Recognition of a Conjugal Transfer Protein by a Helical Minibinder

A methionine projecting from a helix marks the center of this site on a conjugal transfer protein from Pseudomonadota. Around it lie small nonpolar residues, several glutamines and glycine-containing loops. All structures and binding outcomes described here are computed from modeled complexes, not measured.

Target sequence: MKRTLLFSVLVFSGASSMSVAQAKDPCQSLMCMAGMAVSGGTSGGCDNAVSDFFGINVFKRGSFRKNATSDARKSFLEQCPGAEQNQSQIDTIISAFGGTRR

Starting binder sequence: NEEEKRAERELMKLFARMQKEFLKRLREVSEGERRRARRRLRRSARRVLRKIRSNPNLRKKEEAFESFVEALLRV

Co-folded model of the target and the binder:
Amino acid sequence: MKRTLLFSVLVFSGASSMSVAQAKDPCQSLMCMAGMAVSGGTSGGCDNAVSDFFGINVFKRGSFRKNATSDARKSFLEQCPGAEQNQSQIDTIISAFGGTRR
Amino acid sequence: NEEEKRAERELMKLFARMQKEFLKRLREVSEGERRRARRRLRRSARRVLRKIRSNPNLRKKEEAFESFVEALLRV
Repeated sequence: MKRTLLFSVLVFSGASSMSVAQAKDPCQSLMCMAGMAVSGGTSGGCDNAVSDFFGINVFKRGSFRKNATSDARKSFLEQCPGAEQNQSQIDTIISAFGGTRR
Repeated sequence: NEEEKRAERELMKLFARMQKEFLKRLREVSEGERRRARRRLRRSARRVLRKIRSNPNLRKKEEAFESFVEALLRV
């Protein structure tokens, strides 16, 4: 007679998170956005840096907040060590792109 | 780390100087002066790129800096 049984095969597959999150680099964003401001374009090496800049968006009650977004993008560029030597370029970038939703 | 921040600050100093010197010279109206300004920009950019390539703390900045130089040369 019987038996049993029970083989549980509950292999609990723990989610192994092998994600390699790239830290944002405000210096790369500063240089790439400066290039965009002077010529209207970037090379392919700037895709992540440009994405990091335009990925900063501030909403309040579901509404895009242009001035707050502009301030947040400016603060991000200012995190680059040495940004104080590039303040006029940062101001140019923010004037052109700080409130732009992409 | 502080070593990386010092390297970034030095790069951004060179970045600011290179752009300022180029744009100052580019205000000359003659085509010959504009060609000379672009040649100077290329020489300066090569010097900065050697610093970027030789410093592990700056290596990831190479493509962003190159994109900027290419943008300036289109001005």

The 75-residue binder sets its first and third helices against the target, surrounding that methionine, Met31, with its own Leu11, Met12, Phe15, Lys61, Ala64 and Phe65. Each variant is compared with its parent, the best design up to that point.

1. If the binder receives Leu11→Glu, it is predicted to bind less strongly. Leu11, in helix 1, rests against target Met31, whereas the glutamate only grazes target Lys2 in a changed pose. A carboxylate is probably a poor substitute for a hydrocarbon beside methionine. The parent stays.

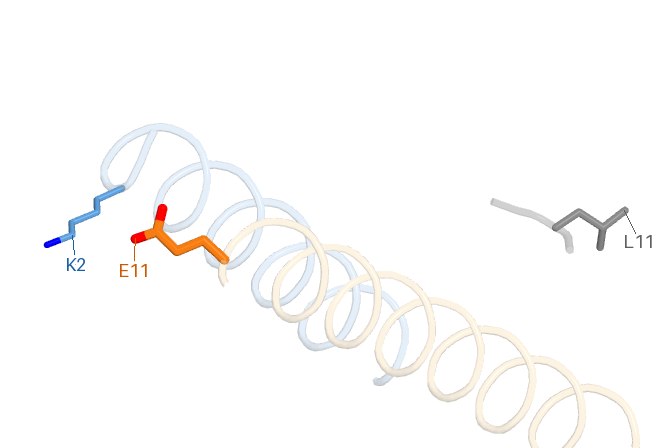
Leu11→Glu near target Lys2, with the old binder laid onto the new pose; in close-ups the old side chain is gray, the new one orange and target residues blue. The close-ups each come from a single predicted structure, whose polar contacts are dashed; some don't hold up in repeat predictions, and the text doesn't count them.

2. Here Ala64→Arg sharply lowers predicted binding. The alanine, in helix 3, sits against target Gln28 and Met31. Arginine hydrogen-bonds to Gln28 and the backbone of target Gly45, but leaves Met31, and binder Ser67 loses its bond to the target's Ser43 backbone. The close approach of this helix seems to leave little room for a long side chain, and the alanine is retained.

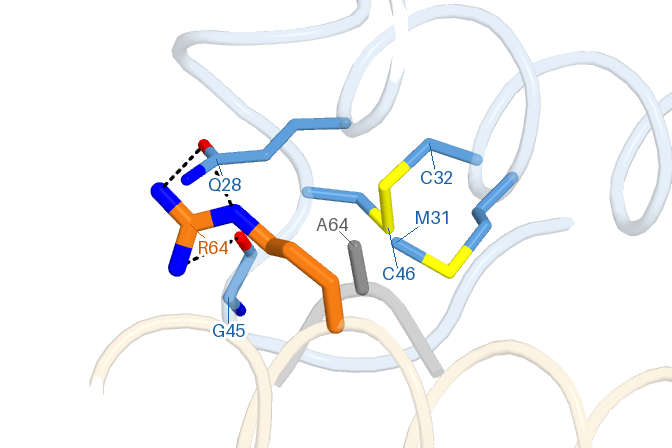
Ala64→Arg among target Gln28, Met31, Cys32, Gly45 and Cys46.

3. In the Met12→Arg variant, the modeled interaction is greatly weakened. Met12 of helix 1 bridges target Leu30 and Met31 on one side and Cys80 and Gly82 on the other, with a backbone hydrogen bond to Asn86. With arginine, no reliable complex emerges, plausibly because this largely nonpolar niche cannot accommodate a charge. Met12 stays.

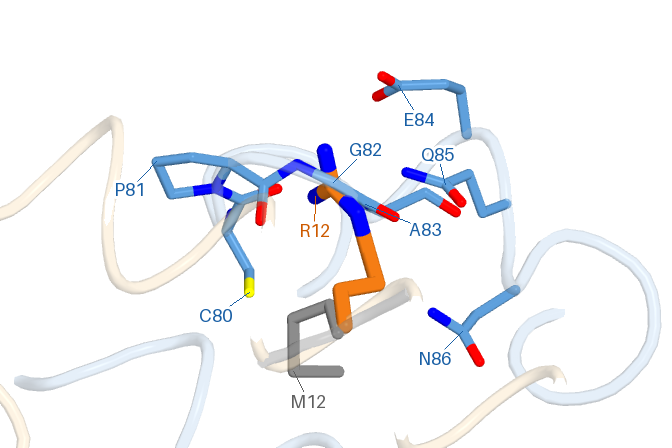
Met12→Arg superposed on the parent's pose, beside target residues Cys80 through Asn86.

4. The model suggests that Met12→His, Lys60→Val and Glu70→Leu together leave affinity far lower than before. In the parent's helix 3, Lys60 makes a backbone hydrogen bond to target Gln28, and Glu70 just reaches target Ser43. The variant's placement is uncertain, so its contacts cannot be read. Losing Met12 is a likely cause, though not an isolated one, and the set is dropped.

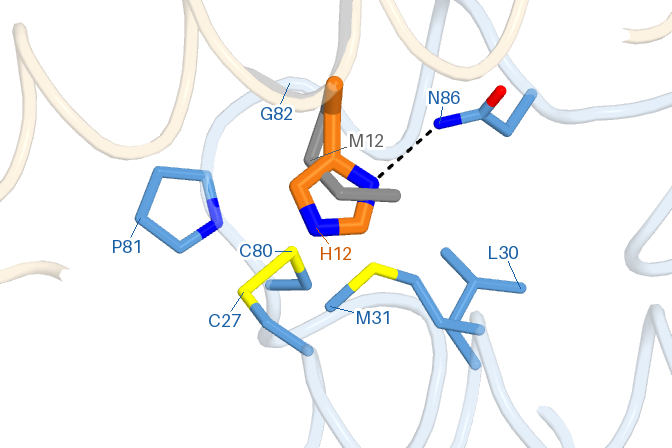
Met12→His with target Leu30, Met31, Cys80, Gly82 and neighboring residues.

5. For predicted binding, the combination of Lys13→Glu, Phe15→Arg and Phe68→Tyr is very harmful. Binder position 13 touches target Gln85 with either charge, while Tyr68 in helix 3 adds target Met31 and Gly35 to the phenylalanine's contact with Ala34. Arg15 in helix 1 hydrogen-bonds to target Asn86 and Gln89 but gives up Leu30, and binder Met12 loses its hold on Gly82 and Asn86. The charge at 15 may unsettle its neighbor, although the replacements cannot be separated. None is kept.

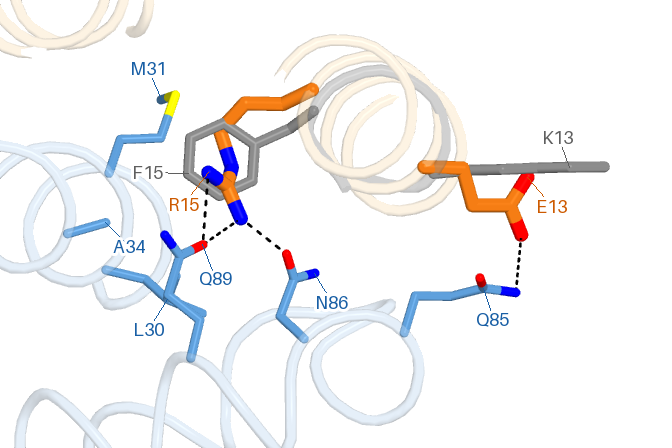
Phe15→Arg and Lys13→Glu near target Leu30, Met31, Gln85, Asn86 and Gln89.

6. With Phe15→Glu alone, the binder is expected to bind much less strongly. The phenyl ring covers target Leu30, Met31 and Asn86, whereas the glutamate variant finds no dependable pose. Together with the arginine result, this suggests that the patch disfavors charge of either sign. The parent is unchanged.

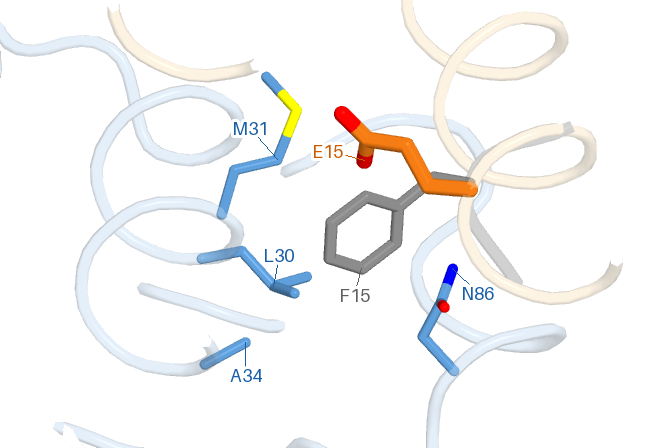
Phe15→Glu superposed on the parent's pose, facing target Leu30, Met31, Ala34 and Asn86.

7. Glu8→Ser keeps predicted binding about steady. Glu8 of helix 1 lies against target Cys27 and Pro81, close to the like charge of Asp25. Serine removes that charge and hydrogen-bonds to the Pro81 backbone, but no longer reaches Cys27. Gains and losses may cancel, and the serine is not adopted.

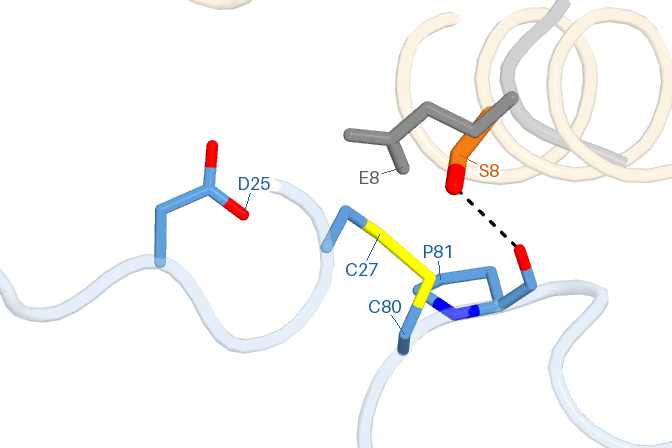
Glu8→Ser beside target Asp25, Cys27, Cys80 and Pro81.

8. In the Arg42→Ala variant, the computed interaction is strengthened. Neither side chain at this helix 2 position makes a lasting contact with the target, so the interface offers no explanation. An indirect effect on the binder's fold is possible, since alanine favors helices and this stretch is crowded with arginines. The variant becomes the parent.

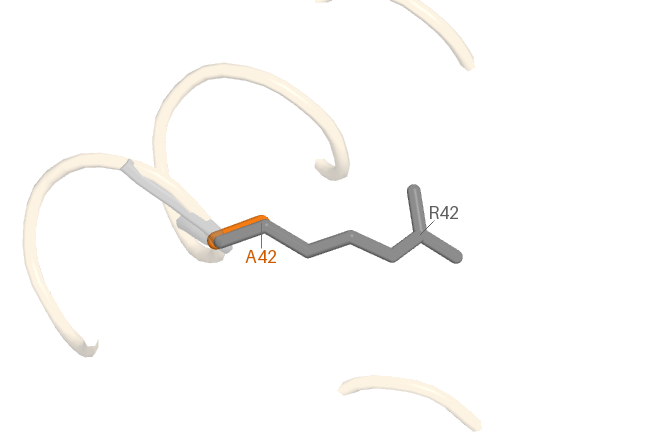
Arg42→Ala, with no target residue near enough to be drawn.

9. Modeling indicates that Phe15→Val, Gln19→Tyr and Phe68→Tyr jointly leave affinity higher than before. Valine largely withdraws from the target patch that Phe15 covered, but introduces no charge. Tyr19 in helix 1 lies against target Gln89, as the glutamine did, while Tyr68 extends from target Ala34 to Met31 and hydrogen-bonds to Gln89. The smaller residue may make room for the tyrosines, but no single replacement can be credited. All three are carried forward.

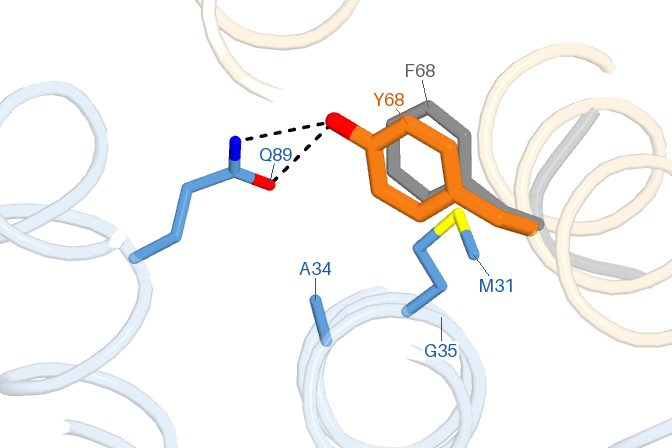
Phe68→Tyr among target Met31, Ala34, Gly35 and Gln89.

10. For modeled binding, Ala16→Arg is strongly detrimental. Both residues meet target Gln85 from helix 1, and arginine adds a hydrogen bond to its backbone. The contacts do not account for the loss, though confining a long, charged side chain may cost more than the bond returns. Ala16 remains.

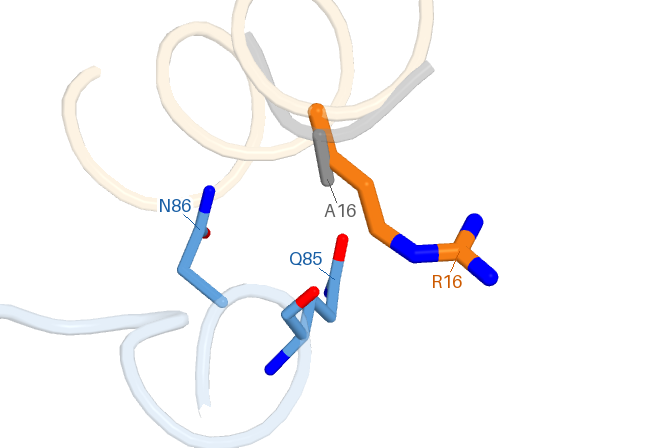
Ala16→Arg next to target Gln85 and Asn86.

11. If Lys5→Glu, Leu11→Lys and Tyr19→Asn are made together, the binder is predicted to bind far less strongly. These helix 1 positions lie, respectively, on target Pro81, at the edge of Met31 and on Gln89 in the parent. The variant yields no trustworthy pose. A charge at 11 recalls the first variant, but the other replacements may share responsibility. All are discarded.

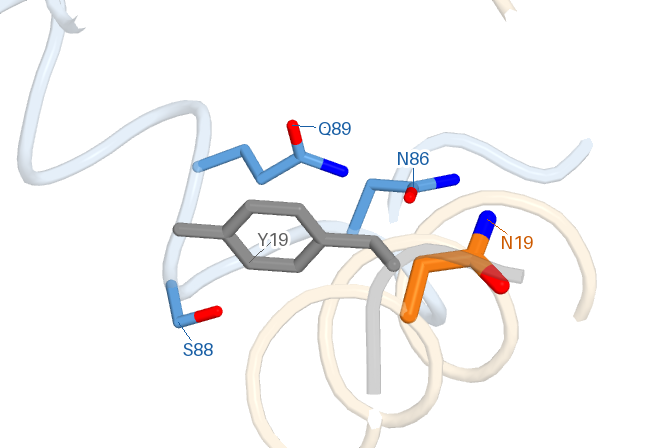
Tyr19→Asn superposed on the parent's pose, near target Asn86, Ser88 and Gln89.

12. Here Glu63→Ala, Ala64→Tyr and Tyr68→Phe, all in helix 3, markedly lower computed binding. Ala63 lacks the glutamate's contact with target Gly45, and Phe68 lacks the bond to Gln89. Tyr64 hydrogen-bonds to target Gln28 and reaches Cys32, Gly45, Cys46 and Ala49, but leaves Met31. Binder Ser67 and Arg74 also lose their bonds to target Ser43 and Ser39, as though bulk at 64 displaces the helix. That cause is not isolated, and the parent stands.

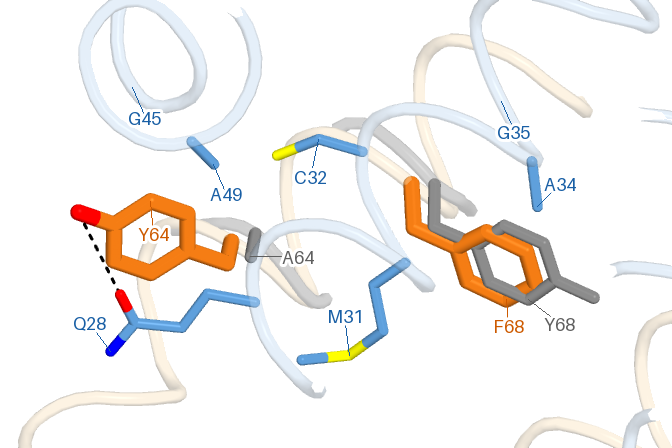
Ala64→Tyr and Tyr68→Phe with target Gln28, Met31, Cys32, Ala34, Gly45 and their neighbors.

13. In the Glu8→Ile variant, the predicted interaction is stronger. Isoleucine gives up target Cys27 but keeps Pro81, and brings no negative charge near Asp25. Because serine removes the same charge without benefit, nonpolar packing against the proline ring probably matters. Elsewhere, binder Phe22 takes over from Val75 on target Val38, and Ser67 loses a hydrogen bond to Ser43. This variant is the new parent.

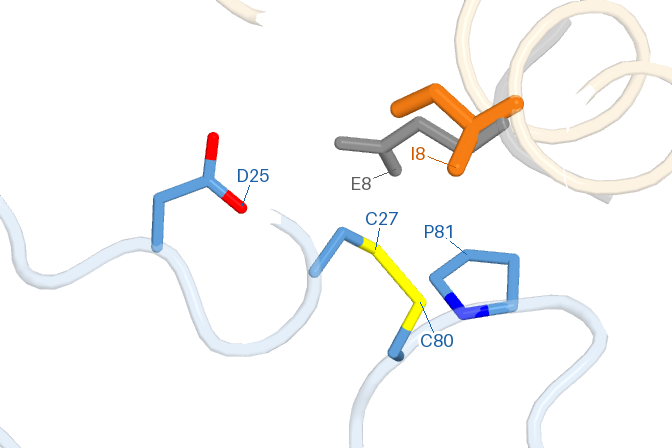
Glu8→Ile beside target Asp25, Cys27, Cys80 and Pro81.

14. The model suggests that Arg9→Trp, Met12→Gln and Lys61→Ser leave affinity well below the parent's. Salt bridges from Arg9 in helix 1 to target Glu84, and from Lys61 in helix 3 to target Asp25, both disappear. Trp9 spreads over target Pro81, Gly82 and Gln85, while Gln12 adds a bond to Asn86 but abandons Leu30 and Met31. Any of these losses could contribute, and the set is not retained.

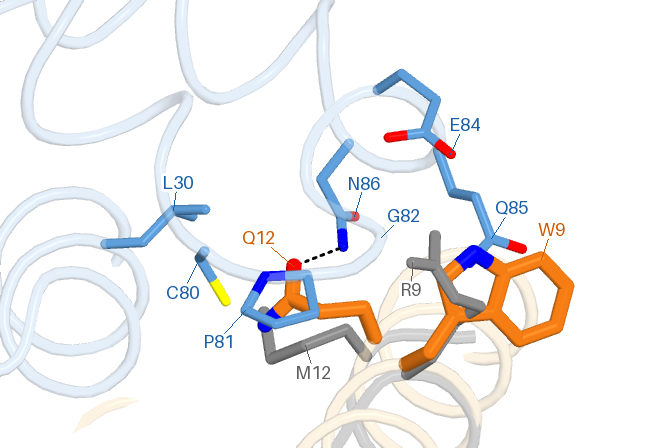
Met12→Gln and Arg9→Trp near target Leu30, Pro81, Gly82, Glu84, Gln85 and Asn86.

15. For predicted binding, Val69→Ala is essentially inconsequential. This helix 3 position has no persistent contact with the target in either form, which is consistent with its tolerance of a smaller residue. The parent keeps its valine.

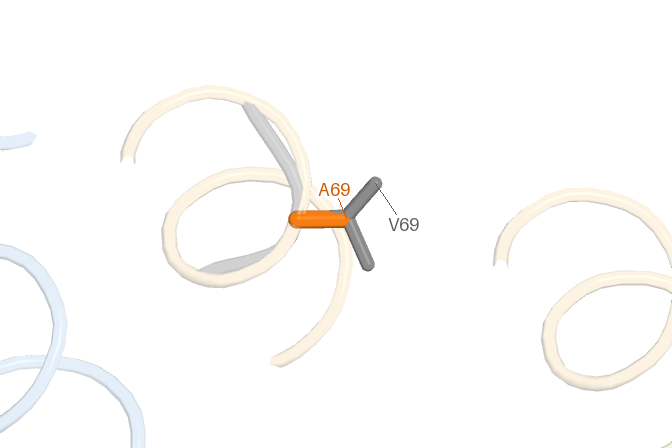
Val69→Ala, with no target residue within drawing range.

16. Given Ala64→Ile, the binder is expected to bind less strongly. Isoleucine preserves contact with target Gln28 and Met31 and adds Cys32 and Cys46, so lost packing is not the explanation. As with arginine and tyrosine, size seems the likeliest difficulty, although the penalty here is milder. Ala64 is kept.

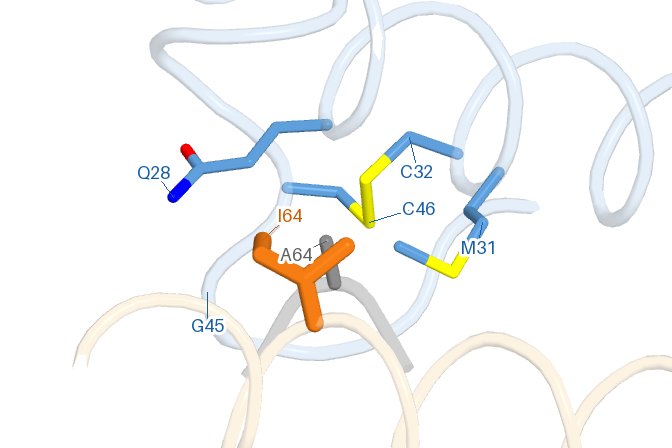
Ala64→Ile among target Gln28, Met31, Cys32, Gly45 and Cys46.

17. Tyr68→Phe holds modeled binding roughly steady. The ring stays on target Met31 and Ala34, while contact with Gln89, including the hydrogen bond, is lost. The hydroxyl therefore appears dispensable in this parent and is unlikely to explain the outcome of variant 12. The parent remains as it is.

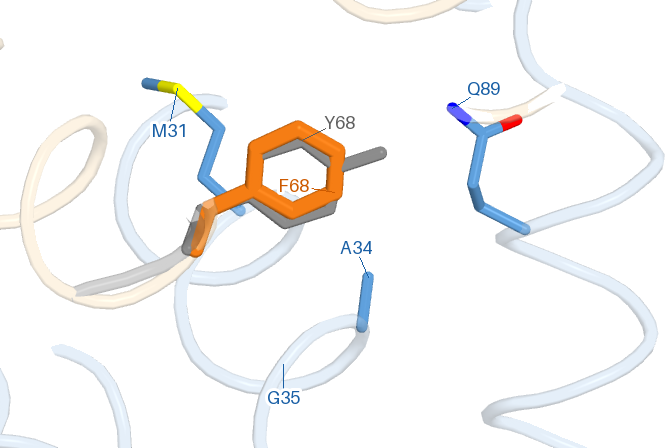
Tyr68→Phe facing target Met31, Ala34, Gly35 and Gln89.

18. In the Lys5→Ile variant, the computed interaction is about preserved. Both side chains rest on target Pro81, suggesting that the hydrocarbon stem of lysine already supplies what isoleucine offers. The replacement is not adopted.

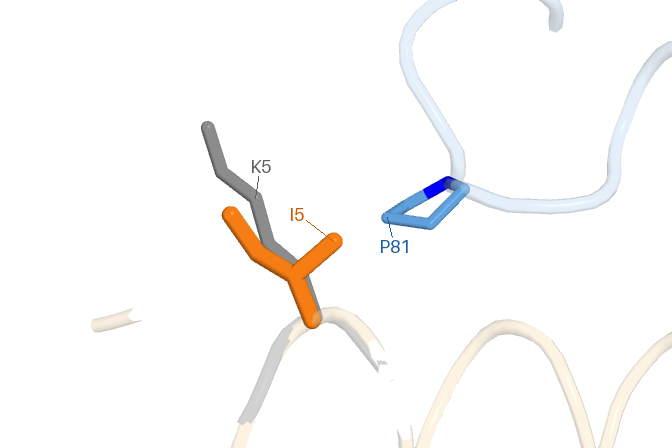
Lys5→Ile against target Pro81.

The best design is variant 13, which carries Glu8→Ile, Phe15→Val, Gln19→Tyr, Arg42→Ala and Phe68→Tyr. Its interface is modeled with confidence, and it is predicted to bind far better than the starting design.

Final binder sequence: NEEEKRAIRELMKLVARMYKEFLKRLREVSEGERRRARRRLARSARRVLRKIRSNPNLRKKEEAFESYVEALLRV

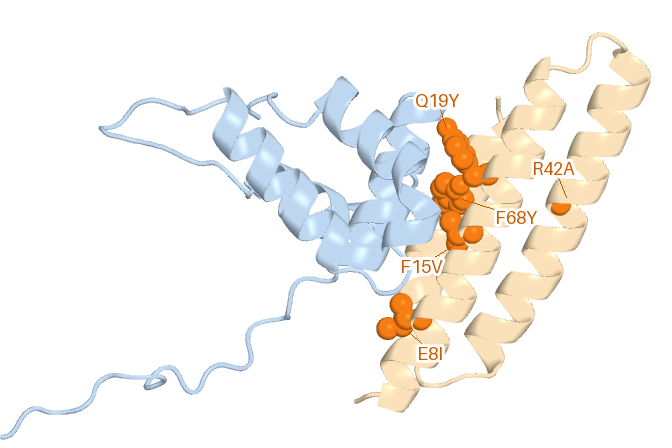
The final complex, with the target pale blue, the binder pale orange and side chains that differ from the start shown as orange spheres.

The predictions favor a binder that surrounds target Met31 with uncharged side chains of suitable size: methionine at 12, reaching from Leu30 to Gly82, alanine at 64, and either aromatic ring tried at 68. At the margins, they favor isoleucine at 8 against target Pro81 and alanine at 16 against Gln85. Valine at 15 with tyrosine at 19 is supported only in combination with Tyr68, and the benefit of Ala42 appears indirect. The salt bridges from binder Arg9 and Lys61 to target Glu84 and Asp25 seem worth keeping, though neither is tested alone. The models disfavor charge at 11, 12 and 15, arginine at 16 and bulk at 64, even where the new side chain gains a hydrogen bond.